Biochemist: The target is a PqqD family protein from Chlorobiaceae, or possibly one domain of it: MSYQRSPDALHAEVNGSLILMNVESLAYFEFNDVAKRIWDLLSDGVLSEERIIAILVGEYDVEPERCQTAVATFLKQALEKGFLVKA

The starting minibinder is: MSPEEQQRLLIDVLISFIREARRRGGISAELVREYQQRLVDLVESGAVSEEIHAPMNDMFSQLLEHAKRAQ

This is the structural model for those sequences.
């Protein structure tokens, strides 16, 4: 399953926190450091869940299962709120 | 004010904007300009620094462009 940023999503980084807003659904969300990194990775286009996990495991020296759970949770929330779309 | 308190003020403006957009049935250029003025007021009063305010100002500029294209 691959993901990309929704064209309806706007972002702002305020005092180190990522704020997202969807201009069609009017949803907003404040994201932590891990979610911010995932958002940044998607700035270049489409990435798969597996690729995102691989990048984060390499960057954070974290247990793959914990990383997989965190990425899956973020992707589910971001899809539901309209910040990402399936590619 | 601390950076965290300034961040909270800015997020509160955004939340208020979203609630009003929902009440009015969408985002209009008029609504965006009203809330742009609220952000300017926070900077001019000294409640928020220009540095912390700038990313939110940019978001509202993009919201204005979105509203203009939807007309």
């Amino acid at each position: 399953m691959s993901y990309q940023r929704s064209p309806d999503a706007l972002h702002a980084e305020v005092n180190g926190s990522l704020i997202l807003m969807n201009v069609e659904s009017l949803a907003y969300f404040e994201f932590n450091d891990v979610a911010k990194r995932i958002w940044d990775l998607l700035s270049d286009g489409v990435l798969s869940e597996e690729r995102i996990i691989a990048i984060l495991v390499g960057e954070y020296d974290v247990e793959p299962e914990r990383c997989q759970t965190a990425v899956a949770t973020f992707l589910k929330q971001a899809l539901e709120k309209g910040f990402l779309v399936k590619a | 004010m601390s950076p965290e308190e300034q961040q909270r003020l800015l997020i509160d403006v955004l939340i208020s904007f979203i609630r009003e957009a929902r009440r009015r049935g969408g985002i209009s250029a008029e609504l965006v300009r009203e809330y742009q003025q609220r952000l300017v007021d926070l900077v001019e009063s000294g409640a928020v620094s220009e540095e912390i305010h700038a990313p939110m100002n940019d978001m509202f500029s993009q919201l204005l462009e979105h509203a203009k294209r939807a007309q």

Structural biologist: All the structures and binding effects we discuss are computed, not measured.

Biochemist: Take valine in place of Ile18, in the binder's first helix. Does it gain or lose affinity?

Structural biologist: It gains predicted affinity. Isoleucine packs against the target's Met21, Leu26 and Tyr28; valine keeps Leu26 and Tyr28, while binder Pro55 picks up target Ala12. The smaller side chain may let the helices settle more comfortably. This variant becomes the reference.

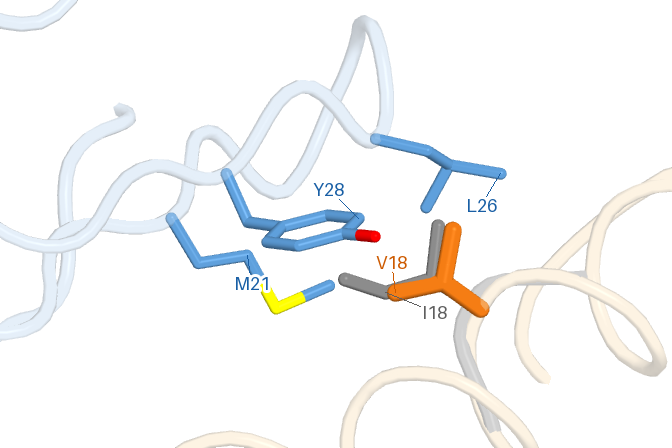
Valine (orange) in place of Ile18 (gray), with target Met21, Leu26 and Tyr28 (blue). These views use one predicted model apiece and draw its polar contacts as dashes; the discussion ignores those that don't recur across predictions.

Biochemist: Is the variant with glutamate in place of Pro3 a stronger binder than the reference?

Structural biologist: No, it is predicted to be equivalent. Either residue hydrogen-bonds to target Asn15 through its backbone, so the side chain seems to matter little. Proline stays.

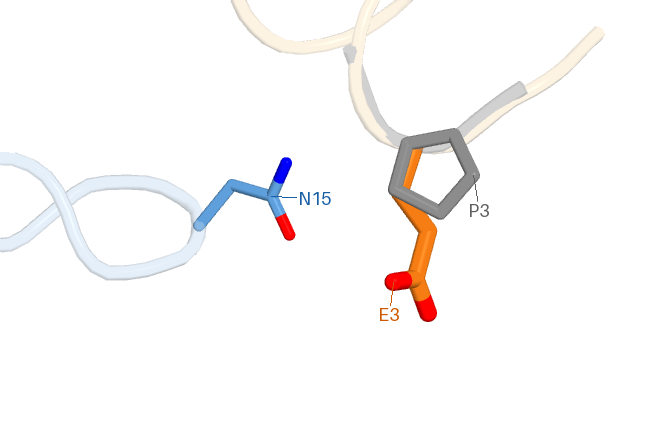
Glutamate in place of Pro3, with target Asn15.

Biochemist: Would you expect aspartate in place of Glu4 to loosen the binder's hold?

Structural biologist: No, the modelled hold is unchanged. Glutamate only grazes Asn15, in a target loop, whereas aspartate hydrogen-bonds to it. That bond may merely replace one to water. The reference stands.

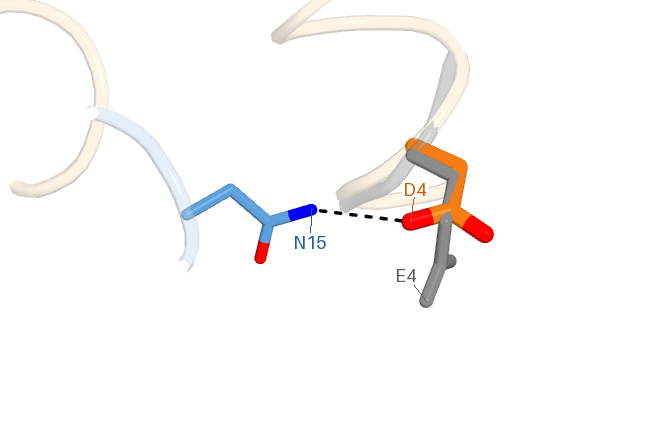
Aspartate in place of Glu4, with target Asn15.

Biochemist: Would you keep or drop phenylalanine in place of Met59, in the third helix?

Structural biologist: Drop it; predicted binding suffers. Methionine lies along the target strand at Leu10, His11 and Ala12. Phenylalanine does too and adds target Met21, but binder Pro55 loses Ala12. A rigid ring probably fits less well than a flexible chain.

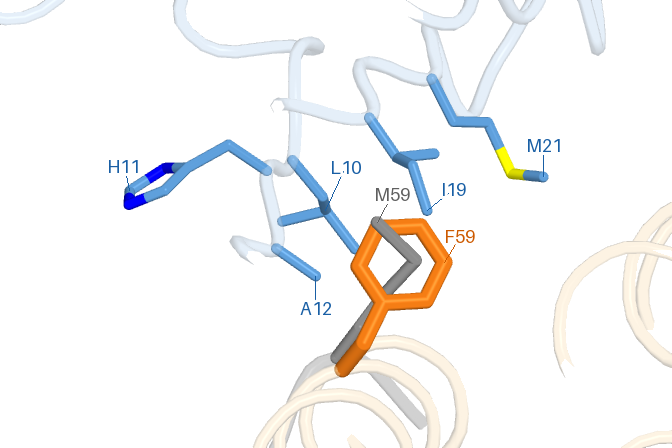
Phenylalanine in place of Met59, with target Leu10, His11, Ala12, Ile19 and Met21.

Biochemist: Now combine arginine in place of Ile11, isoleucine in place of Val18, valine in place of Ile52 and leucine in place of Pro55. I claim this binds about as well as the reference. True or false?

Structural biologist: False; it is predicted to bind far worse, and we drop it. No reliable bound arrangement emerges. In the reference, Ile11 packs on target Ile19 and Glu30, so a charge there could disrupt a greasy contact, but no single edit can be blamed.

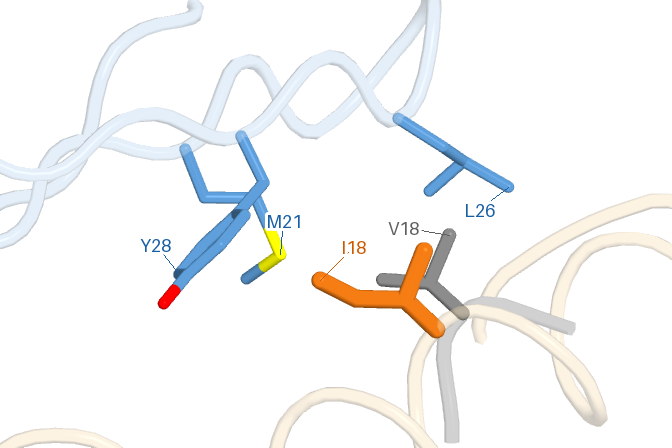
Isoleucine in place of Val18, with target Met21, Leu26 and Tyr28.

Biochemist: Would binding be better or worse with glutamate in place of Pro3, glutamate in place of Arg8, alanine in place of Pro55 and leucine in place of Met59?

Structural biologist: Much worse, by prediction, so the reference stays. Arg8's salt bridge to target Glu30 disappears. Leu59 retains only target Leu10, and Ala55 trades target Ala12 and Glu13 for Val14. Binder Arg22 also loses its hydrogen bond to the target's Leu26 backbone. Several of these changes could contribute.

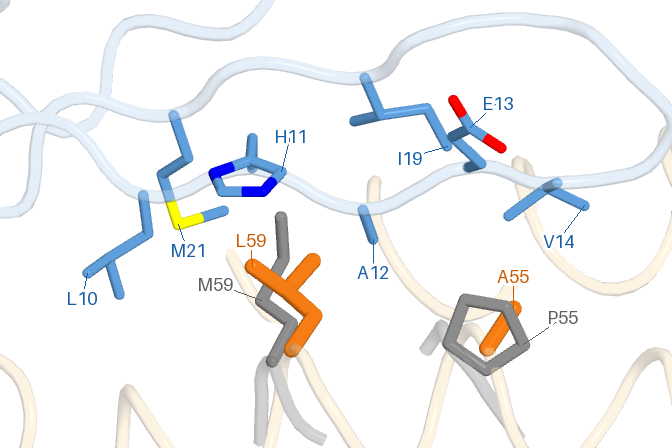
Leucine in place of Met59 and alanine in place of Pro55, with target residues including Leu10, His11, Ala12, Glu13 and Val14.

Biochemist: Tell me whether affinity rises or falls with alanine in place of Gln7, isoleucine in place of Val18, arginine in place of His53 and alanine in place of Leu63.

Structural biologist: Computed affinity falls, so none is kept. Ala7 cannot make glutamine's hydrogen bonds to target Asn15 and Ser17, and Ala63 scarcely reaches target Leu10 and Met21, where leucine packs. Position 53 makes no lasting contact either way. Ile18 regains target Met21, but also undoes the earlier favorable edit.

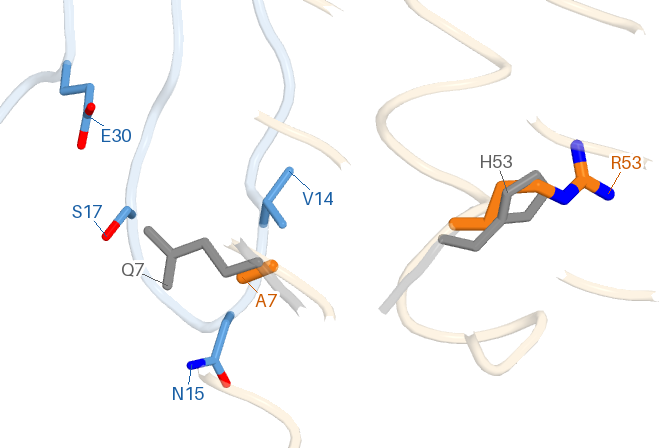
Alanine in place of Gln7 and arginine in place of His53, with target Val14, Asn15, Ser17 and Glu30.

Biochemist: Is the binder stronger with aspartate in place of Glu4, isoleucine in place of its own Leu10, glutamate in place of Pro55 and asparagine in place of Gln62?

Structural biologist: No, weaker in the prediction, and we discard it. Glu55 hydrogen-bonds to the backbone of target Glu13 but brings the negative charges close together. Binder Arg22 again loses its backbone bond. Ile10 remains marginal, Asn62 keeps target Leu10, and Asp4 is neutral alone. Repulsion is a plausible cause, though not an isolated one.

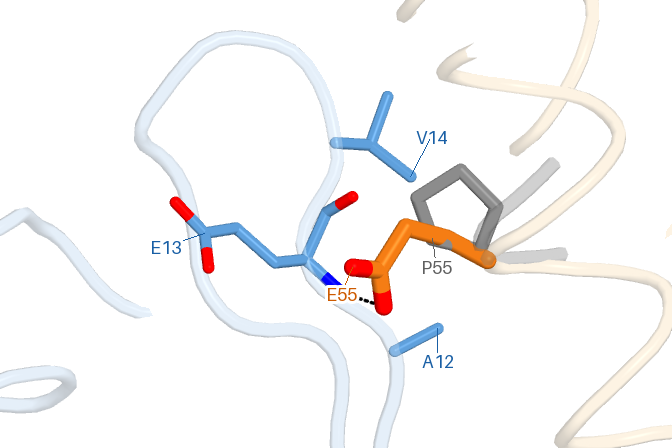
Glutamate in place of Pro55, with target Ala12, Glu13 and Val14.

Biochemist: Would aspartate in place of Met59 loosen the hold?

Structural biologist: Yes, the predicted hold loosens greatly, leaving no credible docked structure. Methionine covers target Leu10, His11 and Ala12; a short, charged side chain would probably lose that packing and be costly to bury. Methionine stays.

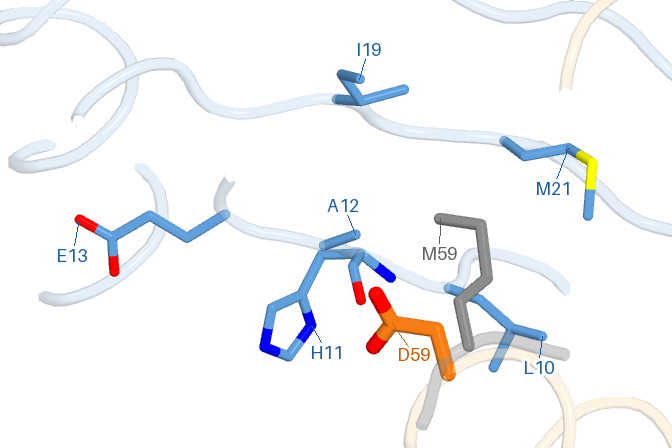
Aspartate in place of Met59, with target Leu10, His11, Ala12, Ile19 and Met21.

Biochemist: Keep or drop a variant with alanine in place of Glu4, tyrosine in place of Phe17, tryptophan in place of Ala21 and leucine in place of Ile52?

Structural biologist: Drop it; modelled binding suffers. The binder shifts on the target. Positions 17 and 21 lose their packing on target Met21 and Leu26, respectively, and binder Gln7 loses its hydrogen bonds, although Leu52 now rests on target Val14. The added bulk may force the shift, but these edits come together.

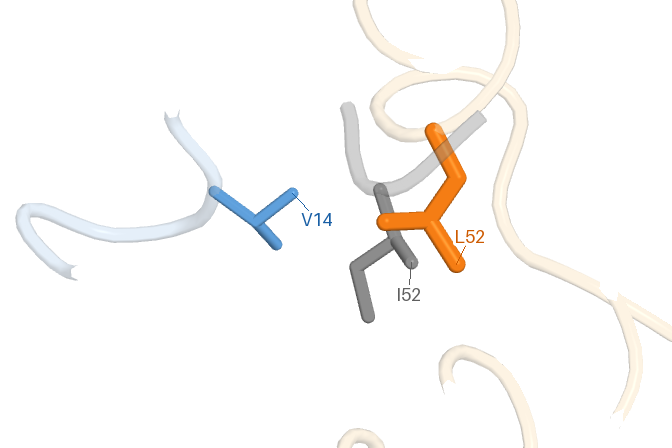
Leucine in place of Ile52, with target Val14 and the old binder laid onto the new pose.

Biochemist: True or false: binding is about the same with aspartate in place of Pro3, glycine in place of Pro55, phenylalanine in place of His66 and glutamate in place of Lys68.

Structural biologist: True, as predicted, so the reference stands. Asp3 and Gly55 only brush the target, Phe66 packs on target Val23 as histidine does, and position 68 stays uninvolved. New packing by binder Met56 and Met59 may offset the lost contacts.

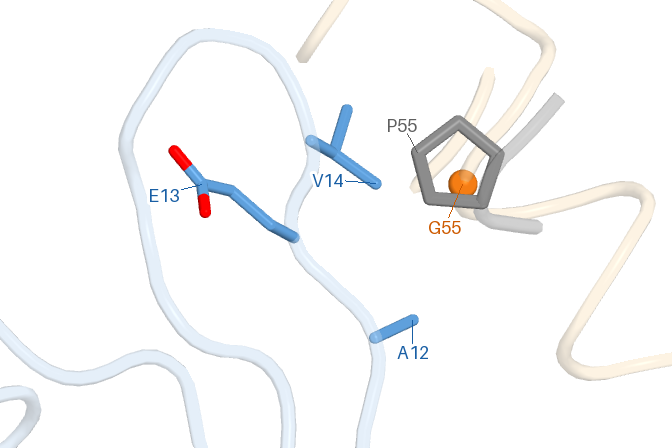
Glycine in place of Pro55, with target Ala12, Glu13 and Val14.

Biochemist: Would glycine in place of Pro55, on its own, make binding worse or better?

Structural biologist: Neither, in the model. Proline's packing on target Ala12 and Glu13 fades, while binder Leu10 and Met56 gain target Val14, and binder Met59 gains target Met21. It looks like an even trade, and proline stays for now.

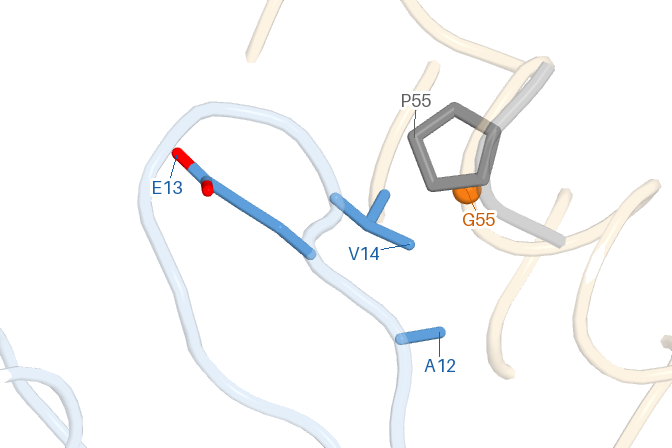
Glycine in place of Pro55, with target Ala12, Glu13 and Val14.

Biochemist: Does glutamine in place of Glu4 gain or lose affinity?

Structural biologist: Neither; predicted affinity is unchanged. Both residues just skim target Asn15, so the charge seems unimportant here. We keep the reference.

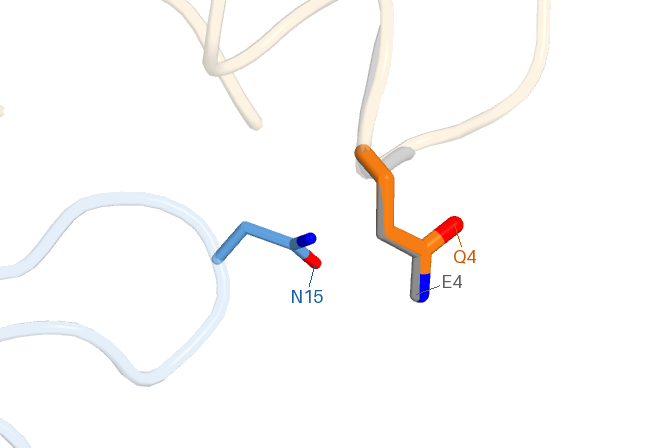
Glutamine in place of Glu4, with target Asn15.

Biochemist: Does aspartate in place of Pro3 give a stronger binder?

Structural biologist: No, the computed strength is equivalent, and proline stays. The backbone hydrogen bond to target Asn15 dwindles to a light touch, suggesting that it contributes little.

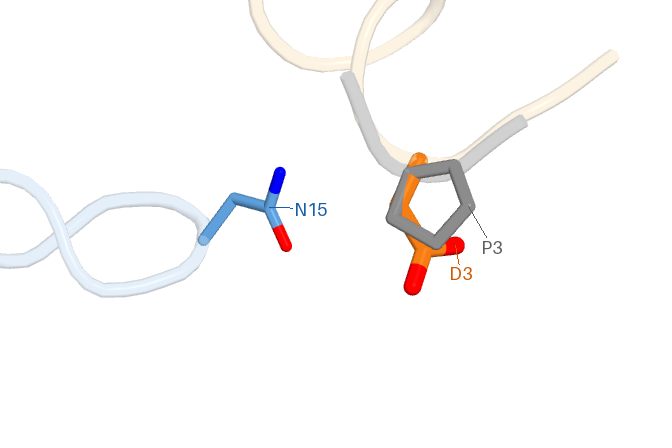
Aspartate in place of Pro3, with target Asn15.

Biochemist: Would you expect lysine in place of Gln7 to loosen the hold?

Structural biologist: No, it is predicted to tighten it. Lysine keeps glutamine's packing on target Val14 and Asn15 and its hydrogen bond to Ser17. It gives up the bond to Asn15 but forms a salt bridge with target Glu30, the likely source of the gain. Binder Glu4 now bonds to Asn15, though it also sits near Glu30's like charge. This is the new reference.

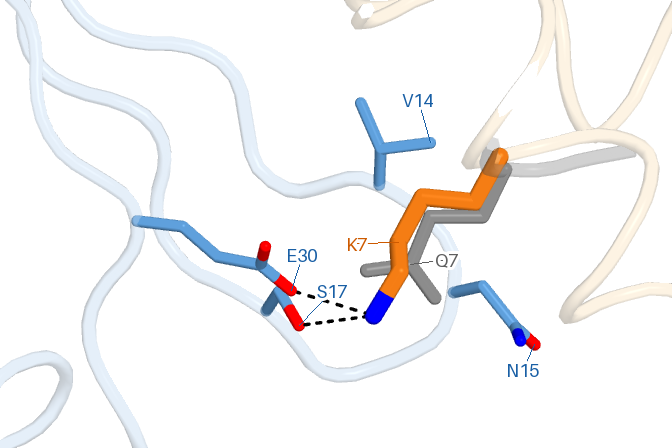
Lysine in place of Gln7, with target Val14, Asn15, Ser17 and Glu30.

Biochemist: Would you keep or drop glutamate in place of Leu63?

Structural biologist: Drop it; predicted binding suffers badly, and no convincing complex forms. Leucine sits against target Leu10 and Met21, a nonpolar patch that presumably cannot compensate a carboxylate for losing its water.

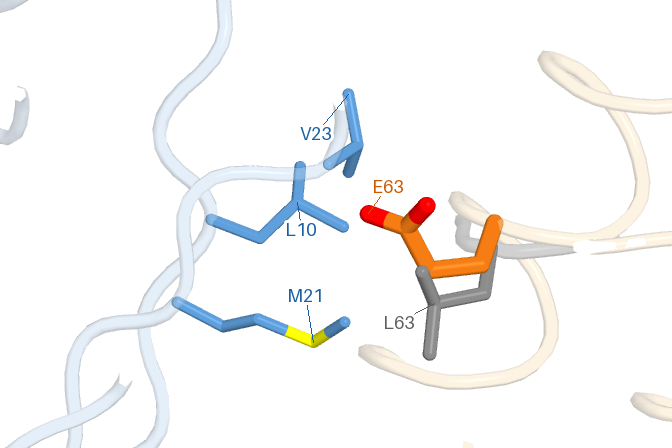
Glutamate in place of Leu63, laid onto the earlier design's pose, with target Leu10, Met21 and Val23.

Biochemist: Take arginine in place of Ile15, glycine in place of Pro55, glutamate in place of Gln62 and valine in place of Leu63. I claim it binds about as well as the reference. True or false?

Structural biologist: False; it is predicted to bind better, and becomes the reference. Arg15 still packs on target Tyr28, and Glu62 on target Leu10, probably through their hydrocarbon stems. Val63 keeps target Leu10 but releases Met21. Gly55 makes little contact, while binder Leu14 and Met56 gain target Tyr28 and Val14, respectively. Glycine alone is neutral in the earlier reference, and no edit can be credited individually.

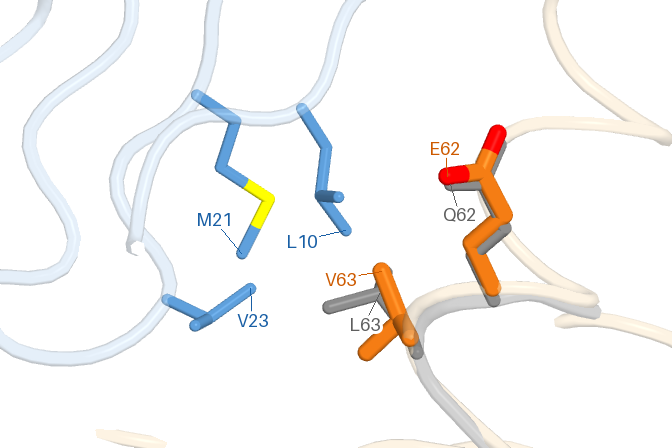
Valine in place of Leu63 and glutamate in place of Gln62, with target Leu10, Met21 and Val23.

Biochemist: Which design is best overall?

Structural biologist: That one, carrying Lys7, Arg15, Val18, Gly55, Glu62 and Val63. It is predicted to bind far better than the start, with a confidently modelled interface. Its sequence is: MSPEEQKRLLIDVLRSFVREARRRGGISAELVREYQQRLVDLVESGAVSEEIHAGMNDMFSEVLEHAKRAQ

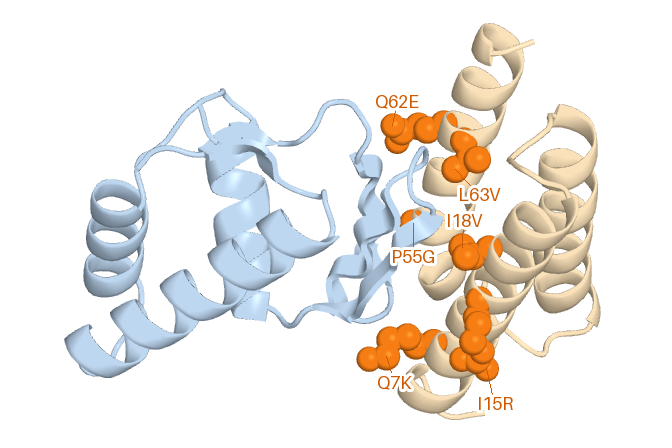
The final complex, with the target pale blue, the binder pale orange and side chains that differ from the start as orange spheres.

Biochemist: So what does this target want from a binder?

Structural biologist: The predictions favor snug nonpolar packing from the first and third helices, with polar contacts alongside. In the first, lysine at 7 reaches target Ser17 and Glu30, Ile11 covers target Ile19, and valine suits position 18 better than isoleucine against target Leu26 and Tyr28. Binder Phe17, Ala21 and Arg22 meet target Met21 and Leu26, though none is tested alone. In the third, the predictions favor flexible methionine at 59 and an aliphatic residue at 63, both against target Leu10.

They argue against acidic residues at 59 or 63 and phenylalanine at 59. More tentatively, since the evidence comes from combined edits, they disfavor charge at 11, extra bulk at 17 and 21, and acids at 8 or 55, near target Glu30 and Glu13. Positions 3 and 4 tolerate every single edit tried, and an added contact does not by itself improve predicted binding.